Student: The target is adenosylcobinamide kinase from Atribacterota: MPEPYKQTVLILGGARSGKSSLAQQMARESGLPVVYLATGVITDVEMKERVQKHRESRPQSWVTKETPYGGFGQMNENWSGKAVLLDCITFLVNNLLLREDKEEVVYQQLLKELGFLFEKHQQEGFYFLIVSNETGMGIVPEYPLARTFRDLQGRINQWLASRANHVYMVLAGIPVRIKGEE

The starting binder is: QNISDERIAQLLYIEYRILMEELGFDDPDADDDGEDAELAREARSLLQKAKAAIDSGDFKAARRYLNQAYNLLR

The two are predicted to dock like this:
């Protein structure tokens, strides 16, 4: 299927990989209206002016939604024909761990939340771009929560990779396709 | 008791690590000498403040500094 509206792209990368910049570039190059799902919080009034200046490279037509805990099942807008950029899974995992300490409960919540997005993608058709960290930090932190975080990150990345049409690993700003056809 | 200070500190520290990885742990001058370089230096300063706040147990300040750094790096 050649249309971007049916494609799901997972973009993985580690430290200084440029994964978020690459994903934003892909969204811009699609020429589609963009819905940007930010998993961080954009609420500091003092930073509002600096955020707008820094985001001058982002087209004005992009719609930004703050989704630090998901809430995807409650989004009733029709995204048909748009690009949807979820940036990023890593913050979403960490944010959910603040609300629930059991690994399996958080994993099932992630599946439920992301499942809403994939179901919406199937029904509406949009270019779906997902950014997540590759968990290649190397040093295992000494406390159990950090291990839980890494385990969740790895599990959800595997799940996402199994469902995405294309998977890229970004190394030093260079995307390497590890799944899907060119 | 539901969420201990230790758990909060650990989750904030994980977020700090994520953002530091995006910025780069070494502090070379920015990619160029323009506004992006100033924003990168500001983000590093905010992350240093966030870590100090986590270490001192001031989690509201840590949350604020982390949010500010996140927005500069996105």
């Amino acid at each position: 299927m050649p249309e971007p509206y049916k494609q799901t792209v997972l973009i993985l990368g580690g430290a200084r990989s440029g994964k978020s910049s690459l994903a934003q570039q892909m969204a811009r190059e699609s020429g589609l209206p963009v819905v940007y799902l930010a998993t961080g919080v954009i609420t500091d009034v003092e930073m509002k002016e600096r955020v707008q200046k820094h985001r001058e490279s982002r087209p004005q037509s992009w719609v930004t939604k703050e989704t630090p805990y998901g809430g995807f099942g409650q989004m009733n807008e029709n995204w048909s024909g748009k690009a949807v950029l979820l940036d990023c899974i890593t913050f979403l995992v960490n944010n959910l761990l603040l609300r629930e300490d059991k690994e399996e409960v958080v994993y099932q919540q992630l599946l439920k939340e992301l499942g809403f997005l994939f179901e919406k993608h199937q029904q509406e058709g949009f270019y779906f771009l997902i950014v997540s960290n590759e968990t290649g930090m190397g040093i295992v932190p000494e406390y159990p929560l950090a291990r839980t975080f890494r385990d969740l990150q790895g599990r959800i990345n595997q799940w996402l990779a199994s469902r995405a049409n294309h998977v890229y690993m970004v190394l030093a700003g260079i995307p390497v396709r590890i799944k899907g056809e060119e | 008791q539901n969420i201990s200070d230790e758990r909060i500190a650990q989750l904030l520290y994980i977020e700090y690590r994520i953002l530091m990885e995006e910025l780069g742990f070494d502090d070379p001058d920015a990619d160029d000498d323009g506004e992006d370089a100033e924003l990168a230096r500001e983000a590093r300063s905010l992350l240093q403040k966030a870590k100090a706040a986590i270490d001192s147990g001031d989690f509201k300040a840590a949350r604020r500094y982390l949010n500010q750094a996140y927005n500069l790096l996105r």

Tutor: All structures and binding effects here come from prediction, not laboratory measurement.

Student: The first candidate changes binder L to I at position 39 and R to Y at position 63. L39 rests against target H54, while R63 has no consistent partner. What happens?

Tutor: The predicted loss is large, so the starting binder remains the parent sequence. No reliable complex emerges to show why.

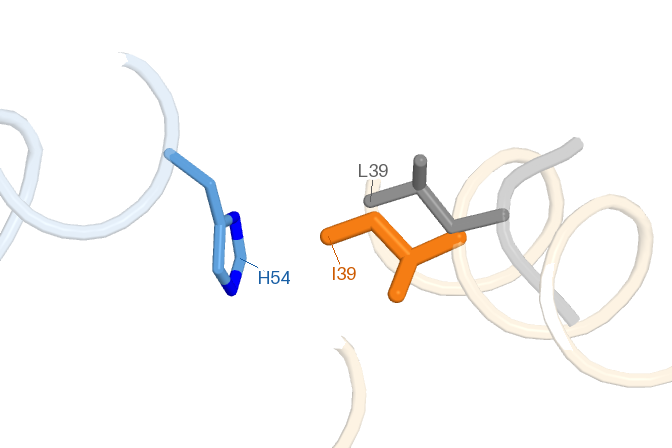
L to I at position 39 beside target H54, with the old side chain gray, the new orange and the target blue. Only one of the repeated predictions is pictured each time, with dashes for its possible hydrogen bonds; the text counts only contacts that most of the models share.

Student: What about I to V at position 3, I to V at position 14 and R to K at position 64? I14 lies against target N94, A146 and F149, R64 grazes target D44, and I3 has no regular contact.

Tutor: These are strongly disfavored by the calculation, and the binder's placement becomes uncertain. Valine may underfill the hydrophobic patch at position 14, though that change isn't isolated.

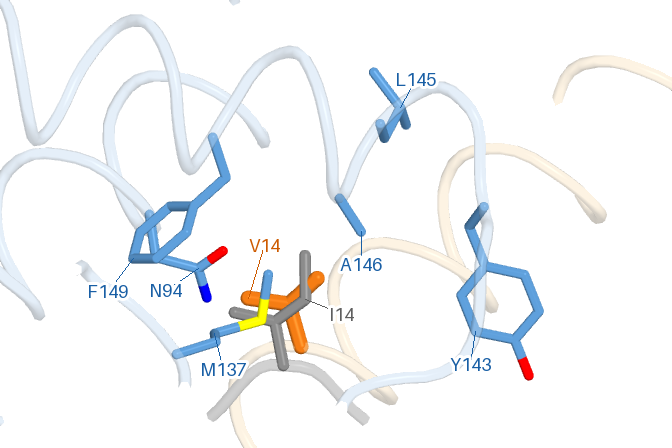
I to V at position 14, with target N94, A146 and F149.

Student: Next come E to H at position 22, L to A at position 46 and L to G at position 72. E22 brushes target R16, K19 and F91; L46 brushes target M47, and L72 sits against it.

Tutor: Computed binding goes down. H22 hydrogen-bonds to target D87 and meets F91, but both shortened residues leave M47, and binder R74 loses its salt bridge to D87. Glycine may also loosen the third helix.

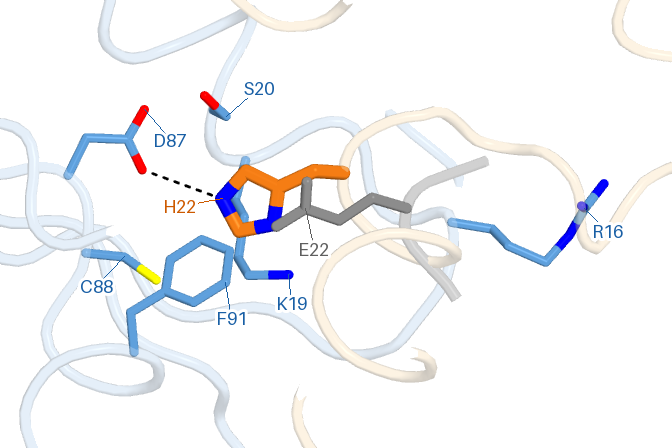
E to H at position 22, with target R16, D87 and F91.

Student: And Q to S at position 1 with Q to Y at position 68? Q1 makes no lasting contact. Q68, on the third helix, hydrogen-bonds to target D44 and touches M47.

Tutor: That is a predicted gain, and both changes enter the parent sequence. Y68 covers target M47, R50 and V51 and hydrogen-bonds to R50. Since S1 stays unengaged, the broad ring is the likelier cause.

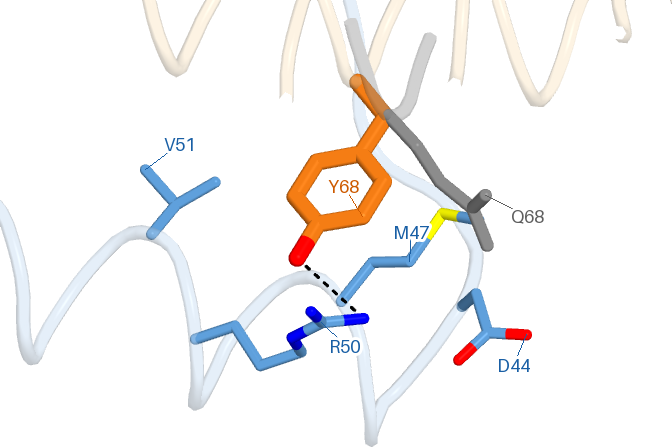
Q to Y at position 68, with target D44, M47, R50 and V51.

Student: Take L to K at position 12, E to V at position 15 and L to F at position 39. L12 skims target L98, E15 touches target F91 and hydrogen-bonds to N94, and L39 meets target H54.

Tutor: Predicted affinity decreases sharply, with no dependable binding arrangement. Lysine may suit the leucine neighbor poorly, and branched valine may weaken the first helix.

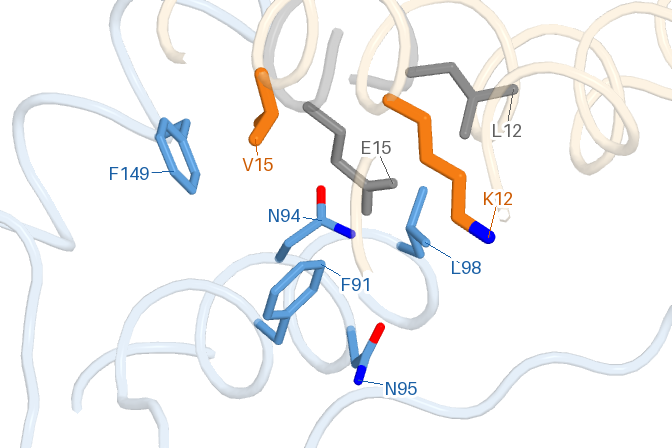
E to V at position 15 and L to K at position 12, with target F91, N94 and L98.

Student: How about E to Y at position 35 and R to Y at position 63? E35 grazes target H54, and R63 now hydrogen-bonds to target Y69.

Tutor: The pair is predicted to be harmful. Y35 finds no partner, while Y63 hydrogen-bonds to target N95 and leans on L98. Elsewhere, binder R64 loses its salt bridge to target D44, but the contacts give no clear explanation.

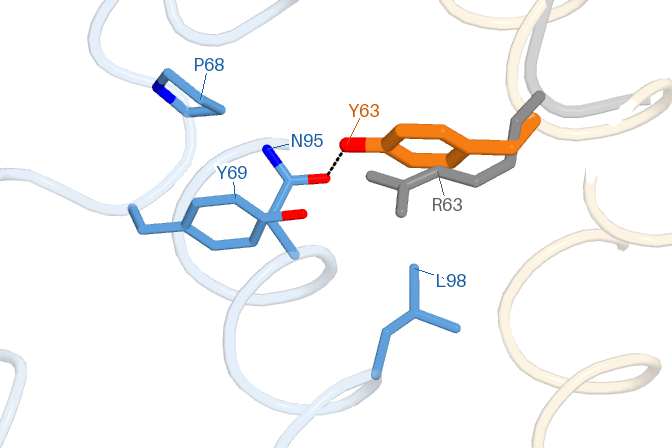
R to Y at position 63, with target Y69, N95 and L98.

Student: Suppose we change G to D at position 24 and Y to F at position 70. G24, in a loop, is just within reach of target R16. Y70 hydrogen-bonds to target T39 and D87 and lies against G40 and F91.

Tutor: The calculation disfavors this. F70 keeps G40 and F91 but has no hydroxyl for those bonds, and D24 only brushes R16. The cost could equally lie in replacing a flexible loop glycine.

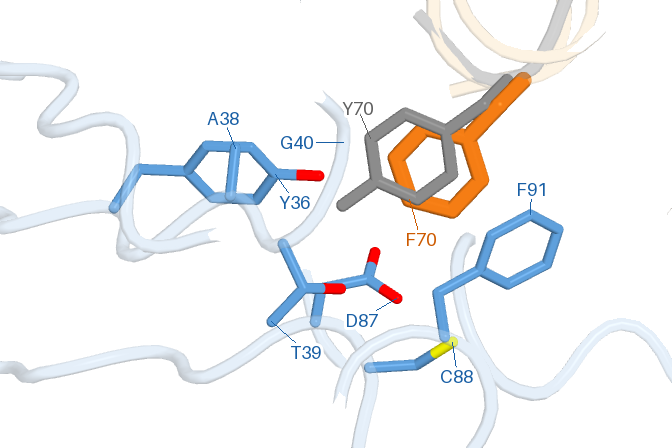
Y to F at position 70, with target T39, G40, D87 and F91.

Student: Now Q to V at position 10, E to D at position 35 and Y to H at position 68? Q10 touches target Y143 and L145, E35 skims target H54, and Y68 spans target M47, R50 and V51.

Tutor: It's a predicted loss. V10 keeps its neighbors but loses a backbone hydrogen bond to Y143, and D35 is unengaged. H68 gives up V51 and the hydrogen bond to R50, suggesting that the smaller ring fits less well.

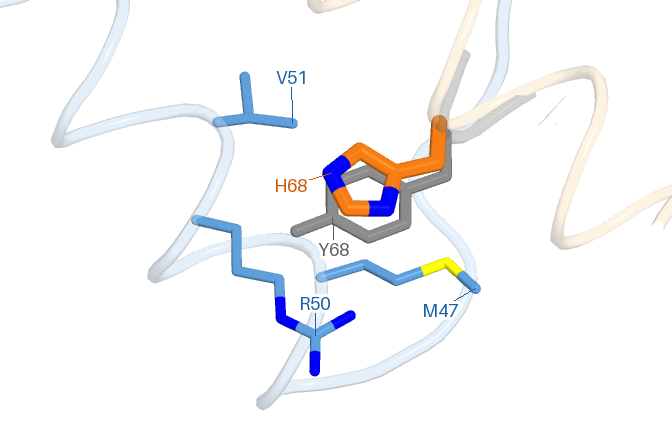
Y to H at position 68, with target M47, R50 and V51.

Student: Consider L to E at position 19, E to I at position 42 and Y to A at position 70. L19 and Y70 both contact target F91, while E42 forms a salt bridge with target R50 and hydrogen-bonds to H54.

Tutor: Computed binding goes down steeply, and no trustworthy complex forms. Stripping hydrophobic cover from F91 while removing a charge pair probably costs too much.

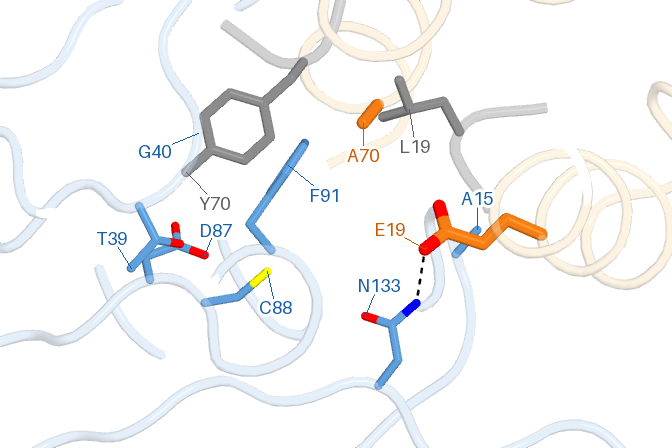
Y to A at position 70 and L to E at position 19, with target T39, D87 and F91.

Student: What of I to Y at position 3, Y to L at position 68 and N to E at position 71? I3 touches target R99 and D101, Y68 covers target M47, R50 and V51, and N71 contacts target I42, V51 and R55.

Tutor: They are predicted to be very harmful. Y3 disengages, L68 keeps only M47, and E71 retains just a backbone hydrogen bond to R55. Thinner packing at both ends of the binder is the likely reason.

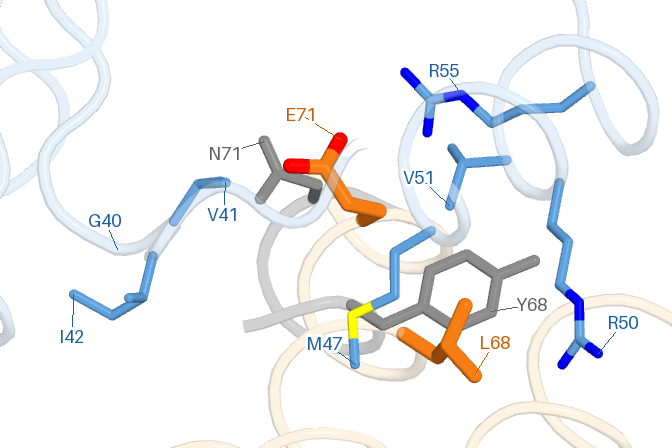
N to E at position 71 and Y to L at position 68, with target I42, M47, V51 and R55.

Student: Then Y to F at position 13, E to G at position 35 and R to A at position 64? Y13 and E35 lightly touch target Y143 and H54, respectively, and R64 pairs with target D44.

Tutor: These are predicted to be harmless, with no real gain, so the parent sequence stays. F13 still grazes Y143, while G35 and A64 lack partners. The D44 salt bridge appears dispensable.

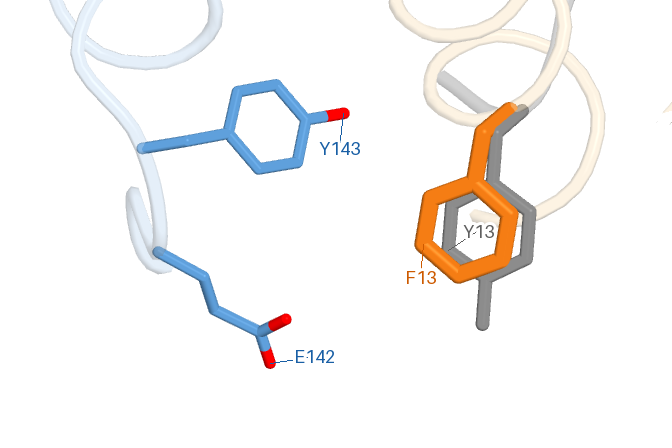
Y to F at position 13, with target E142 and Y143.

Student: Another candidate has D to N at position 27, R to K at position 64 and R to M at position 74. D27 has no regular partner, R64 pairs with target D44, and the terminal R74 pairs with target D87.

Tutor: Predicted affinity decreases. N27 and K64 make no consistent contact, and M74 keeps only backbone hydrogen bonds. Since the D44 pairing seems expendable, losing the positive charge beside D87 is the stronger suspect.

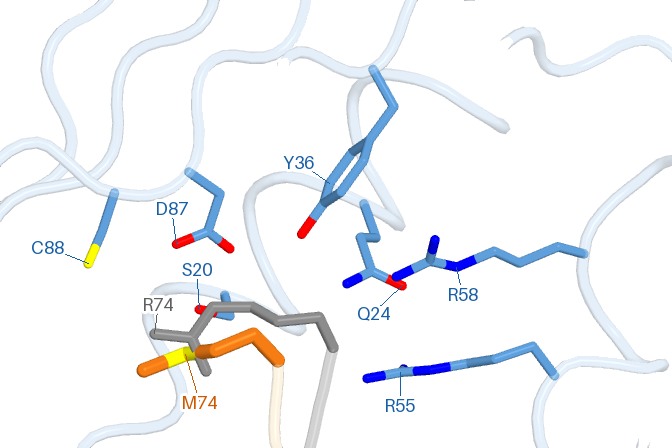
R to M at position 74, with target Q24, R55 and D87.

Student: What about E to M at position 15, L to I at position 39 and Y to F at position 70? E15 contacts target F91 and N94, L39 meets target H54, and Y70 hydrogen-bonds to target T39 and D87.

Tutor: The calculation favors this, and all three join the parent sequence. M15 lies along target T90, F91 and N94, I39 keeps H54, and F70 nestles against target G40, C88 and F91. A more hydrophobic surround for F91 plausibly helps. I39 and F70 were in disfavored combinations earlier, which makes methionine a tempting but unproven explanation.

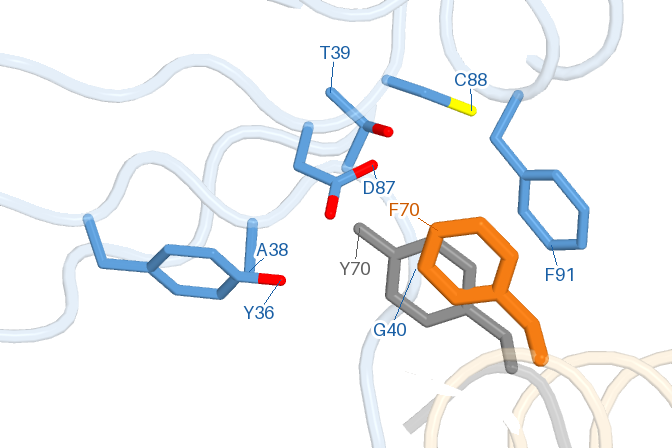
Y to F at position 70, with target G40, C88 and F91.

Student: And L to I at position 12 with L to I at position 19? These first-helix leucines rest on target L98 and F91, respectively.

Tutor: The predicted loss is large. I19 still meets F91, but I12 leaves L98, as does binder I8. Isoleucine branches nearer the backbone, which may disturb the helix's fit despite equal size.

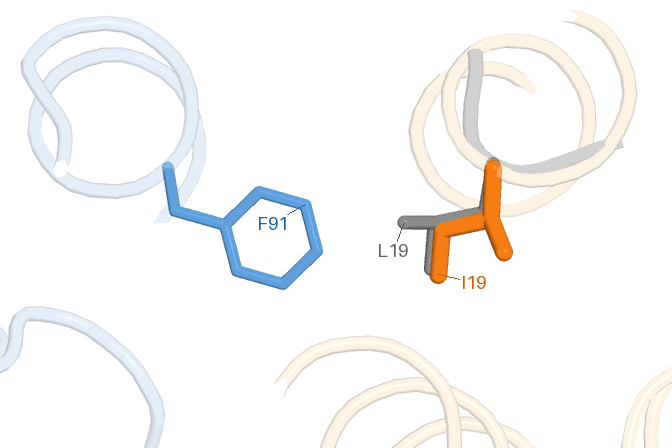
L to I at position 19, with target F91.

Student: Next are Q to L at position 10, I to G at position 14 and L to D at position 72. Q10 touches target Y143 and L145, I14 sits against target Y143, A146 and F149, and L72 now meets target H54.

Tutor: The calculation strongly disfavors them and cannot place the binder reliably. Glycine probably empties the hydrophobic patch and weakens the helix, though the other changes may contribute.

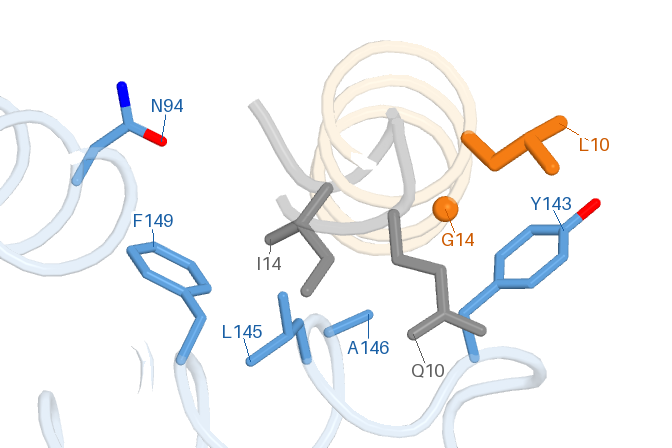
I to G at position 14 and Q to L at position 10, with target Y143, A146 and F149.

Student: How do E to I at position 21, N to F at position 67 and R to Q at position 74 fare? E21 touches target G138, N67 hydrogen-bonds to the backbone of target V41, and R74 bonds with target S20 and D87.

Tutor: Computed binding goes far down. I21 reaches target I139, but F67 loses the V41 hydrogen bond and Q74 keeps only a backbone bond to target R55. The missing polar anchors likely matter.

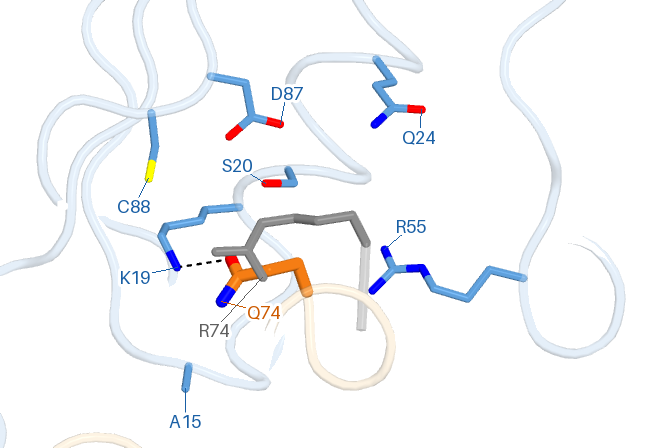
R to Q at position 74, with target S20, R55 and D87.

Student: What about F to Y at position 25, E to Y at position 35 and R to Y at position 63? F25 and E35 lack stable contacts, while R63 hydrogen-bonds to target Y69 and N95 and touches L98.

Tutor: They are predicted to be helpful, and all enter the parent sequence. Y63 lies against N95 and L98, keeping the N95 hydrogen bond; Y25 and Y35 remain unengaged. The contacts don't settle why. Y35 and Y63 were disfavored together earlier, so Y25 or the intervening changes may matter.

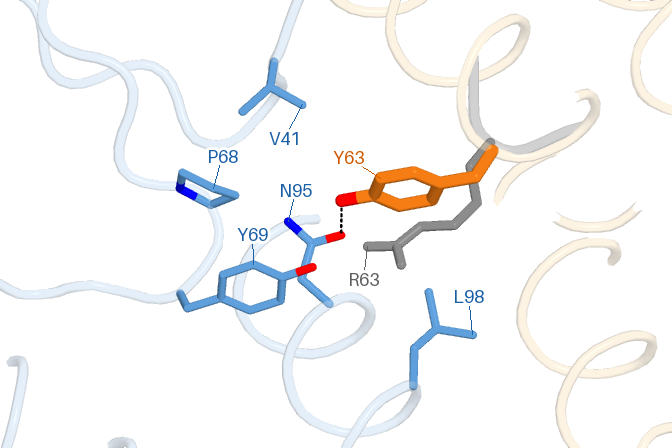
R to Y at position 63, with target Y69, N95 and L98.

Student: Which design is best overall?

Tutor: That last candidate, with a confidently modelled interface and a large predicted gain over the start: SNISDERIAQLLYIMYRILMEELGYDDPDADDDGYDAEIAREARSLLQKAKAAIDSGDFKAAYRYLNYAFNLLR

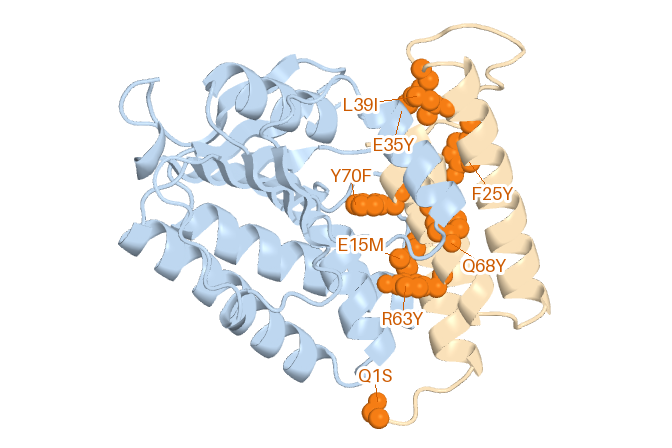
The final complex, with the target pale blue, the binder pale orange and changed side chains as orange spheres.

Student: So what does this target want from a binder?

Tutor: The predictions favor a hydrophobic first helix, with binder L11 and L12 on target L98, I14 against target A146 and F149, and M15 and L19 on target F91. On the third helix, they favor F70 beside target F91 and a large aromatic, Y68, over target M47. Y63 suits target N95 and L98 in the final sequence, though not in every background.

The favored designs also keep polar anchors: binder N67 to target V41, N71 to target R55, E42 to target R50 and R74 to target D87. Positions 13, 35 and 64 look more forgiving.

The predictions argue against shrinking positions 14, 68 or 72, replacing the leucines at 12 and 19, or removing the charge at 74. Because changes always come in groups, each of these preferences remains an inference.